Mutating a nanobody against an Armatimonas phospholipid phosphatase

The target is a membrane-associated phospholipid phosphatase from Armatimonas, possibly one domain of it: MRIFLAAGIAALTLALAPRVQAQTGLPDRPTARFFSGSGNVAFLAGGLLASDRREGVRALVTSTVVVTGLKYSTRERRPDGSTHDSFPSGHASAAFTIAGMAAARAHSGTEAALWYLGAGLIADSRVTLKRHYPHDVVVGGLLGLLVARSPALRLRF

The starting nanobody, numbered sequentially along its chain like the target: QVKLEESGGGLVQAGGSLRLSCAASERTSGLSLFAWFRQAPGAEREFVAVISWNGGITYYADSVKGRFTISRDNAKVTVYLQMNNLKREDTAVYFCAVFRPGGGDDPDDPYVYWGQGTQVTVSS

Predicted starting complex, target first:
């Protein structure tokens, strides 16, 4: 898990670094919509199947509860002006939660890196679509990684 | 915004049964997890049961395992909790929740939605 956690952080960093410095990321809005929509759902479902199912469900529930609480308490306005629930990104949190859960069972470093790359693409799509600021997806991703690494943080059921 | 409404609570004698219902105001698509929680007077809200969007994954708290059954309808609009062999310790306000870790159709971020709760009272 330590090696795969570092890969997950690197994937999140790589997915977001060009946006801070070079305004790169997903090339267009249709690609970003895919990774935020049906691609995200497929990624979470596939990652859940690749993980311990019970622990995967517990992790996703925990991530969702934490993110919901933080959104209600911070009330940050989204970059597109739509609502006041920007911080932190739920998509980034869920994607990195399940990527961490799936990577823990990966048979190779390459497989683990692909899980984190997918999560990074999902997180990046939120910034491209102006649904979240870069800091929203960084914190969301870190929350997801923490939940995935720390069974003690997960809601028990 | 999903609104959840619980029904089916009430007073029942120990050993009896109740069936709780939770109706969602709209269809939840994607990765939705439906759960029941309960809160006894003076206690923290505790997990009871969860069911996945396709019904294939269920989990129960140890305190209710074998006595309670969570289920959902085919339209994914109503979730049920069948409670058998009720005990005095089961007395609580029961809350329905839906977790959407993949987000919904619109808005697209993951959220937890809660119902208002329904009282279950088990008499000795």
């Amino acid at each position: 898990m330590r090696i795969f956690l570092a890969a997950g952080i690197a994937a999140l960093t790589l997915a977001l670094a060009p946006r801070v410095q070079a305004q790169t990321g997903l090339p267009d809005r249709p690609t970003a919509r895919f990774f935020s929509g049906s691609g995200n759902v497929a990624f979470l479902a596939g990652g859940l199947l690749a993980s311990d199912r019970r622990e995967g469900v517990r992790a996703l529930v925990t991530s969702t509860v934490v993110v919901t609480g933080l959104k209600y308490s911070t009330r940050e306005r989204r970059p597109d002006g739509s609502t006041h629930d920007s911080f932190p990104s739920g998509h980034a949190s869920a994607a990195f939660t399940i990527a961490g859960m799936a990577a823990a069972r990966a048979h190779s470093g390459t497989e683990a890196a692909l899980w984190y790359l997918g999560a990074g693409l999902i997180a990046d799509s939120r910034v491209t679509l102006k649904r979240h600021y870069p800091h929203d997806v960084v914190v969301g991703g870190l929350l997801g990684l923490l939940v995935a690494r720390s069974p003690a943080l997960r809601l028990r059921f | 915004q999903v609104k959840l409404e619980e029904s089916g609570g009430g007073l029942v004698q120990a050993g009896g049964s109740l069936r709780l219902s939770c109706a969602a105001s709209e269809r939840t698509s994607g990765l939705s997890l439906f759960a029941w929680f309960r809160q006894a007077p003076g206690a923290e809200r505790e997990f009871v049961a969860v069911i996945s969007w396709n019904g294939g994954i269920t989990y129960y708290a140890d305190s209710v395992k074998g006595r309670f059954t969570i289920s959902r309808d085919n339209a994914k609009v109503t979730v049920y909790l069948q409670m058998n062999n009720l005990k005095r310790e089961d007395t609580a306000v029961y809350f329905c929740a839906v977790f959407r870790p993949g987000g919904g159709d619109d808005p697209d971020d993951p959220y937890v939605y809660w119902g208002q709760g329904t009282q279950v009272t088990v008499s000795s």

All structures and outcomes here come from computer predictions of the interface, not from measurements.

What happens when the binder's CDR1 receives L31M? The variant is disfavored by the calculation relative to the starting design. Leu31 rests against the target's Leu44, and with methionine there the complex can no longer be modelled with confidence. Both side chains are hydrophobic, so the compact, branched shape of leucine may matter more than greasiness alone.

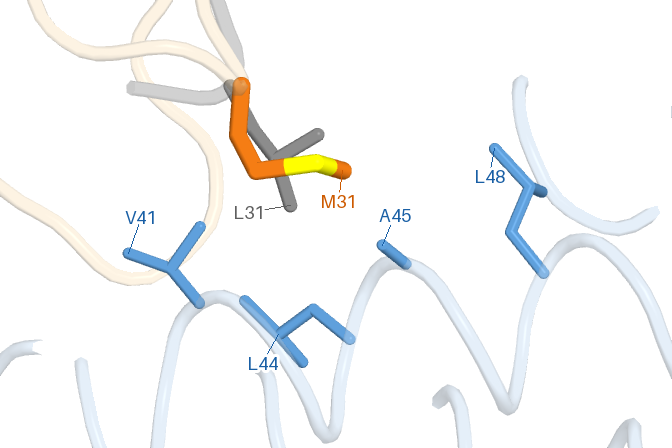
L31M near the target's Val41, Leu44, Ala45 and Leu48, with the old side chain in gray, the new one in orange and target residues in blue. The close-ups each come from a single predicted structure, whose polar contacts are dashed; a bond that most other predictions lack is treated as absent in the text.

How does D109Q+V112N in CDR3 compare with the starting design? It is a predicted loss. The binder's Asp109 only grazes the target's Asp85 and His91, while its Val112 lies against Thr64, Val65 and Thr68 of a target helix. The variant has no reliable placement. A polar amide plausibly suits that methyl-rich patch less well than valine, but a charge is removed too, so neither mutation can take the blame alone.

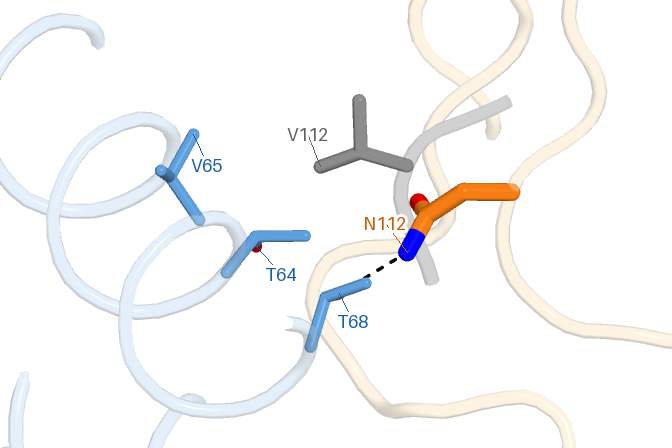
V112N beside the target's Thr64, Val65 and Thr68.

What does D109N do by itself? The calculation disfavors it. Asparagine keeps nearly the shape of aspartate without its negative charge, yet the binder's position becomes uncertain. The faint original contacts with the target's Asp85 and His91 do not explain this, though the charge may matter because basic target residues lie nearby.

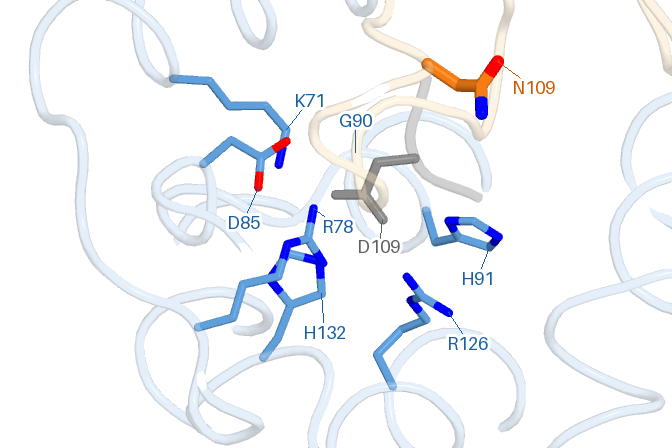
D109N laid onto the earlier design's pose, near the target's Lys71, Arg78, Asp85, His91 and Arg126.

What comes of P101L+D105E, both in CDR3? This is a predicted gain, and the variant becomes the running best. The binder's Pro101 touches the target's Leu60, whereas Leu101 reaches both Leu60 and Val61. Neither aspartate nor glutamate at binder position 105 makes a steady contact. The binder also shifts, so that its Pro107 backbone hydrogen-bonds to the target's Arg126 and its Asp109 meets the target's Gly90. Fuller coverage of a hydrophobic patch is a reasonable explanation, although the two mutations are not tested separately.

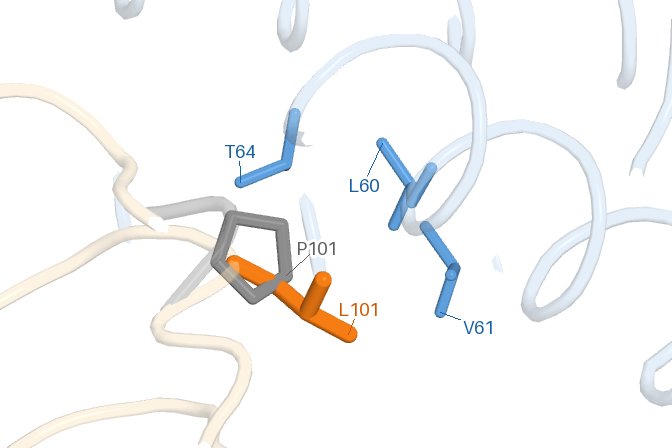
P101L beside the target's Leu60, Val61 and Thr64.

With that pair carried forward, how does L33M in CDR1 fare? It brings a predicted loss. The binder's Leu33 brushes the target's Val57 and Val61, while Met33 settles against Val57 alone. A firmer contact with one valine does not make a better interface here, and the contacts leave the reason unclear.

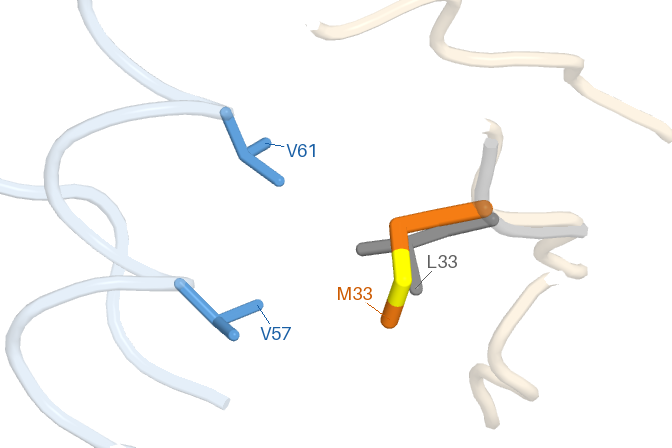
L33M near the target's Val57 and Val61.

What is the effect of Y111D in CDR3? It is disfavored by the calculation. In the running best, the binder's Tyr111 nestles among the target's Thr68, Lys71, Tyr72 and Asp85 and hydrogen-bonds to Asp85. With aspartate, no dependable arrangement of the complex emerges. The short acid probably cannot cover the surface that the ring does, and it could also be repelled by Asp85.

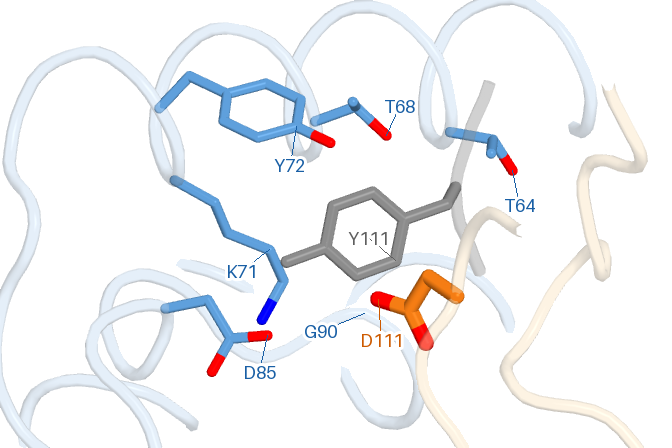
Y111D among the target's Thr68, Lys71, Tyr72 and Asp85.

How does L101N change the picture? The result is a large predicted loss. The binder's Leu101 sits against the target's Leu60 and Val61, and the asparagine variant cannot be placed confidently. Asparagine is close to leucine in size, but its amide needs hydrogen-bond partners that those side chains cannot supply. Together with the earlier proline and leucine, this suggests that the position needs nonpolar character.

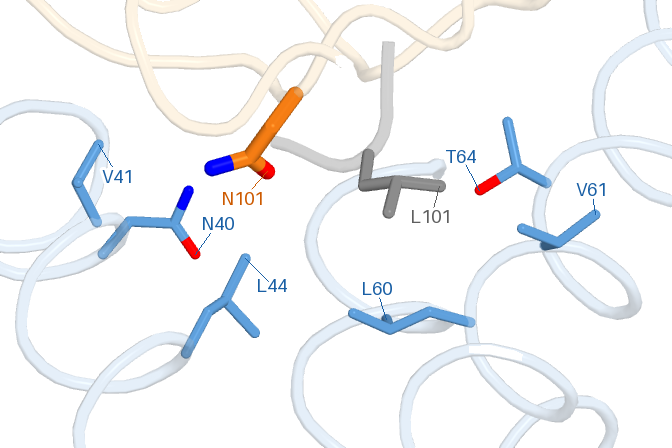
L101N near the target's Leu44, Leu60, Val61 and Thr64.

What follows from G102L+D108A in CDR3? The calculation strongly disfavors the pair. The binder's Gly102 lightly touches the target's Asn40 and Leu44, and its Asp108 skims the target's His91. After the change, the prediction settles on no trustworthy pose. Leucine may crowd the loop or restrict a bend that glycine permits, but the lost aspartate could contribute as well.

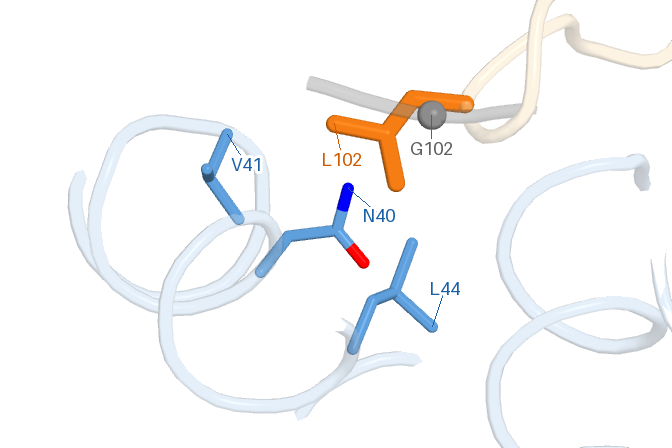
G102L laid onto the earlier design's pose, beside the target's Asn40, Val41 and Leu44.

What about Y111S? It produces a large predicted loss. The binder gives up the ring that contacts the target's Thr68, Lys71, Tyr72 and Asp85, and its placement becomes unreliable. Serine retains a hydroxyl but is probably too short to reproduce the hydrogen bond to Asp85. Since this neutral replacement loses ground as well as aspartate, the missing bulk and reach of tyrosine explain the two results better than charge alone.

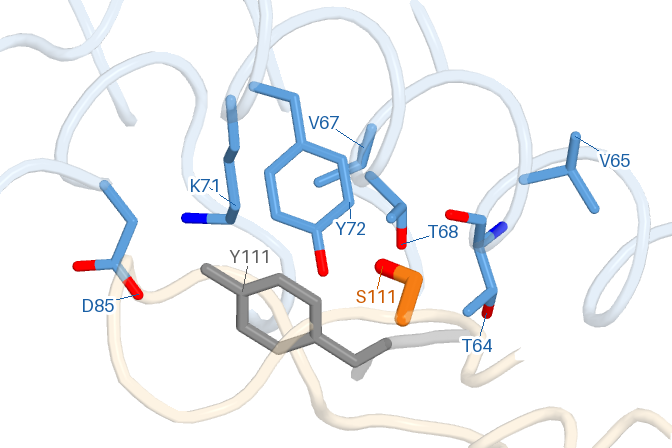
Y111S laid onto the earlier design's pose, near the target's Thr68, Lys71, Tyr72 and Asp85.

How does P107S in CDR3 compare with the running best? It is strongly favored by the calculation and is carried forward. The binder's Pro107 touches the target's Ser36 and hydrogen-bonds to Arg126 through its backbone, whereas Ser107 has no steady contact. The gains appear in its neighbors: the binder's Gly104 forms a backbone-to-backbone hydrogen bond with the target's Ser38, and its Asp106 comes against the target's Arg33 and Ser36. Meanwhile, binder Asp109 loses its contacts with the target's Gly90 and Lys71, including a salt bridge to the lysine. Removing the rigid proline probably lets the loop find a better overall fit.

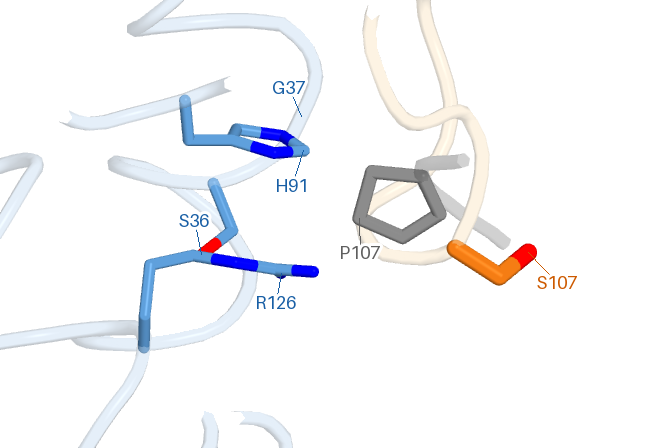
P107S near the target's Ser36, Gly37, His91 and Arg126.

On this new background, what does F99L+D109S do in CDR3? It gives a large predicted loss. The binder's Phe99 spans the target's Val61 and Val65, but Leu99 reaches only Val61. Binder Asp109, though close to the like-charged target Asp85, forms salt bridges with the target's Arg78 and Arg126 and a hydrogen bond to His91. Ser109 offers just a backbone hydrogen bond to His91.

Elsewhere, the binder's Gly103 gains a backbone hydrogen bond to the target's Asn40, and its Glu105 a salt bridge to the target's Arg33, while the contacts that Gly104 and Asp106 gained with P107S disappear. Losing the charge at position 109 fits the D109N result, but the smaller side chain at 99 may also be costly.

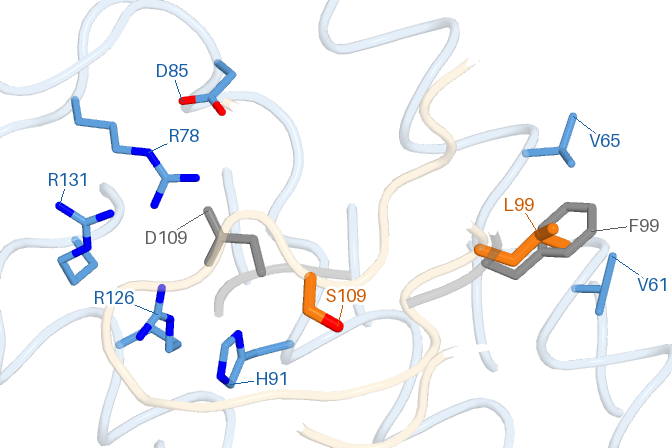
F99L+D109S with the target's Val61, Val65, Arg78, Asp85, His91 and Arg126.

How is G102F received? The calculation disfavors it by a wide margin. The binder's Gly102 only brushes the target's Asn40, Val41 and Leu44, while Phe102 presses against Val41, Leu44, Ala45 and Leu48. Binder Gly103 gains a backbone hydrogen bond to the target's Asn40, and binder Asp109 a salt bridge to Lys71. However, the binder's Leu31 leaves the target's Leu44, its Ile57 leaves Arg53, and its Gly104 loses the bond to Ser38. The ring seems to win its contacts by displacing more useful ones, consistent with the earlier variant carrying leucine here.

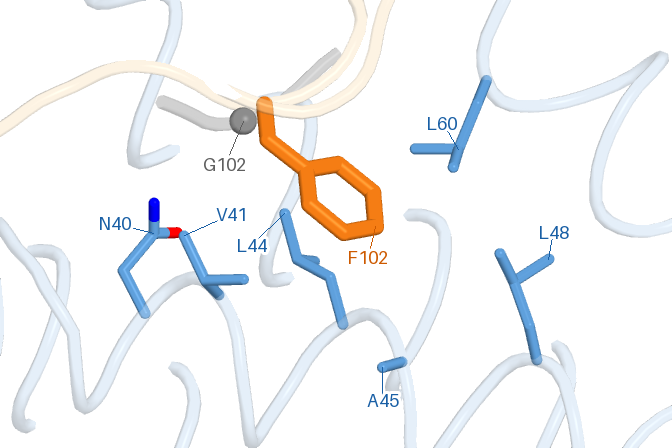
G102F against the target's Val41, Leu44, Ala45 and Leu48.

What results from L33V+E105M, in CDR1 and CDR3? A large predicted loss results. The binder's Val33, like the leucine it replaces, makes only glancing contact with the target's Val57 and Val61. Binder Glu105 skims the target's Ser36 and Gly37, whereas Met105 lies against Gly37 and Ser38. The pose moves, bringing binder Tyr111 against the target's Thr64 and Gly90, but binder Gly104 lets go of Ser38 and binder Asp106 of Arg33 and Arg126. The lost backbone hydrogen bonds may outweigh the new packing, though either mutation could be responsible.

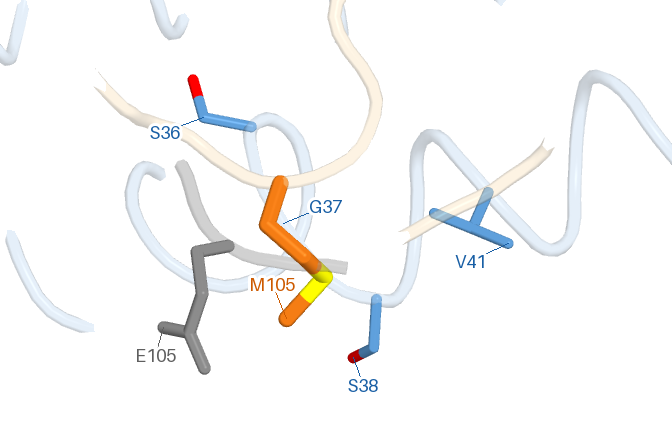
E105M beside the target's Ser36, Gly37, Ser38 and Val41.

Where does F99W+G104L in CDR3 leave the design? There is essentially no predicted change, so the running best stays. The binder's Trp99 keeps phenylalanine's contact with the target's Val61 and trades Val65 for Phe157. Its Leu104 preserves glycine's backbone hydrogen bond to the target's Ser38 and adds packing against Ser38 and Val41, while its Asp109 loses the hydrogen bond to the target's His91. Both positions may tolerate bulk, or the mutations may offset each other.

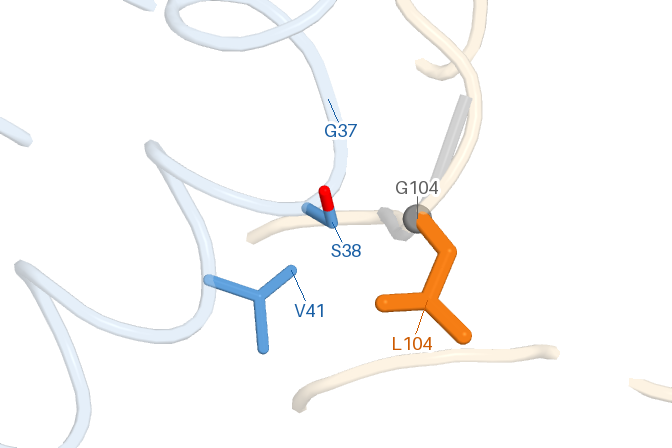
G104L beside the target's Gly37, Ser38 and Val41.

What does G55V in CDR2 do? It is a predicted loss. Neither glycine nor valine here has a steady contact with the target. Even so, the binder's Ile57 separates from the target's Arg53, its Gly104 from Ser38 and its Asp106 from Arg33. The effect is presumably indirect: glycine allows backbone angles that valine resists, so a reshaped CDR2 could disturb how the binder sits.

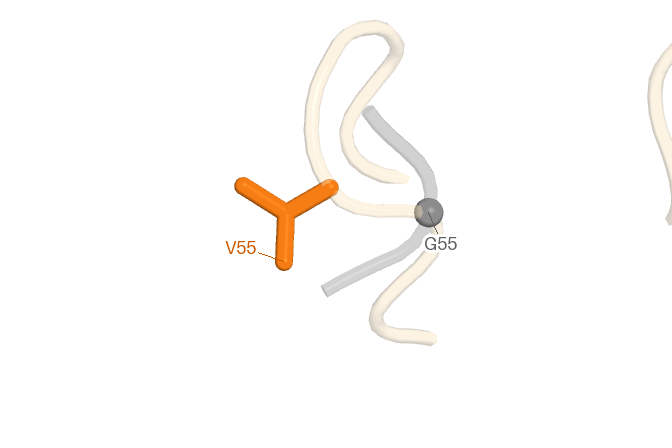
G55V, with no target residue close enough to be drawn.

How does D106H in CDR3 turn out? The calculation neither favors nor disfavors it, and Asp106 is retained. Both residues lie against the target's Arg33, Ser36 and Leu129 and hydrogen-bond to Arg126 through the backbone. Binder Asp109 loses its hydrogen bond to the target's His91. Despite the neighboring arginines, position 106 appears to depend more on packing and backbone placement than on negative charge.

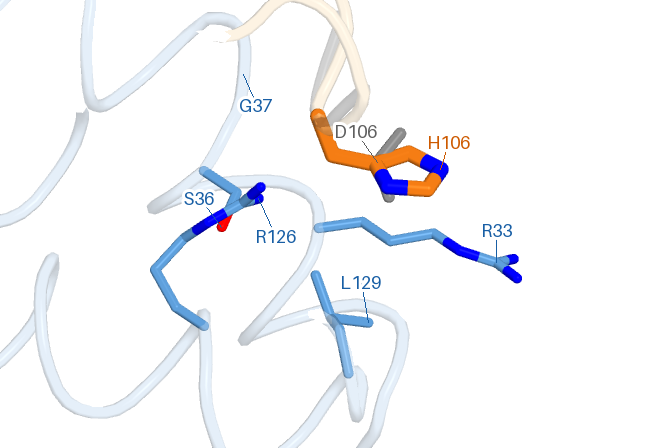
D106H among the target's Arg33, Ser36, Arg126 and Leu129.

What is the outcome of R100L in CDR3? The variant is favored by the calculation and becomes the running best. Arginine and leucine alike only graze the target's Thr64, and the binder's Asp109 and Pro110 lose their hydrogen bond and packing, respectively, with the target's His91. These contacts do not account for the gain. Leucine might steady the loop, or shedding a positive charge might help near an arginine-rich surface.

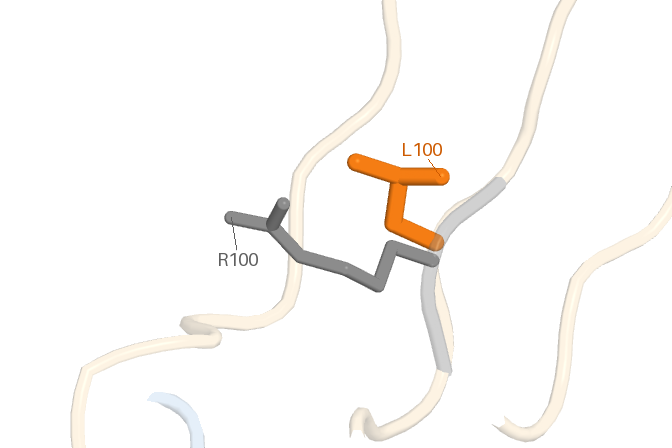
R100L, with no target residue near enough to appear.

With Leu100 in place, how does G103T in CDR3 fare? It brings a predicted loss. The binder's Gly103 lightly touches the target's Ser36, Gly37, Asn40 and Val41. Thr103 makes a backbone hydrogen bond to Asn40, and binder Ser107 makes one to the target's Arg131, but the bond between binder Gly104 and target Ser38 breaks. Branched threonine may bend the loop away from its better fit.

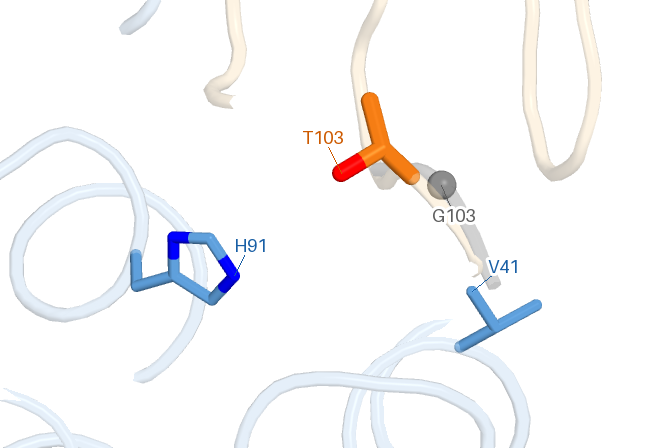
G103T near the target's Val41 and His91.

The overall best design carries R100L+P101L+D105E+P107S. It is a large predicted gain over the start, and its interface is modelled with confidence.

Its sequence is: QVKLEESGGGLVQAGGSLRLSCAASERTSGLSLFAWFRQAPGAEREFVAVISWNGGITYYADSVKGRFTISRDNAKVTVYLQMNNLKREDTAVYFCAVFLLGGGEDSDDPYVYWGQGTQVTVSS

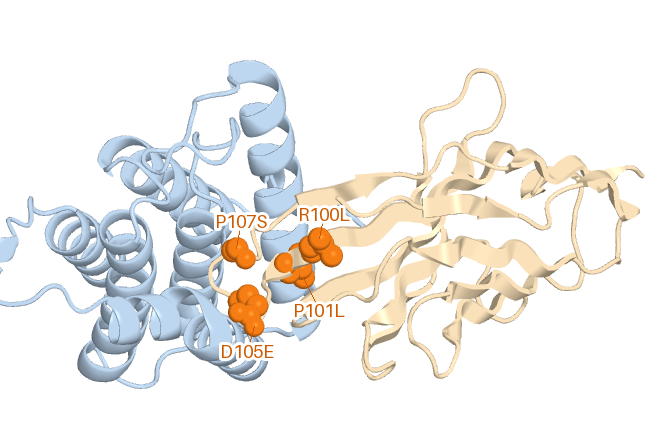
The final complex, with the target in pale blue, the binder in pale orange and the side chains that differ from the start as orange spheres.

What, then, does this target want from a binder? The predictions favor hydrophobic side chains along its helices: binder Leu31 against target Leu44, Phe99 against Val61 and Val65, Leu101 against Leu60 and Val61, and Val112 against Val65 and Thr68. Around these, binder Phe47 and Val50 meet the target's Phe157, and binder Ile57 and Tyr59 meet its Arg53 and Arg54, though none of these binder positions is varied.

At the more polar part of the site, the predictions favor tyrosine at binder position 111, covering the target's Thr68, Lys71 and Tyr72 and hydrogen-bonding to Asp85, and aspartate at 109, pairing with the target's Arg78 and Arg126. They also favor a CDR3 that brings the backbone of position 104 to the target's Ser38 and that of 106 to Arg126. Serine is preferred to proline at 107 and leucine to arginine at 100, while 106 accepts histidine as well as aspartate.

The changes to avoid, according to the predictions, are a polar amide at binder position 101, a small side chain at 111, loss of the charge at 109, methionine at 31 or 33, and bulkier replacements for the glycines at 55, 102 and 103. Added contact is not enough in itself: once the backbone hydrogen bond to the target's Ser38 has formed, every variant that breaks it is disfavored, whatever it gains elsewhere.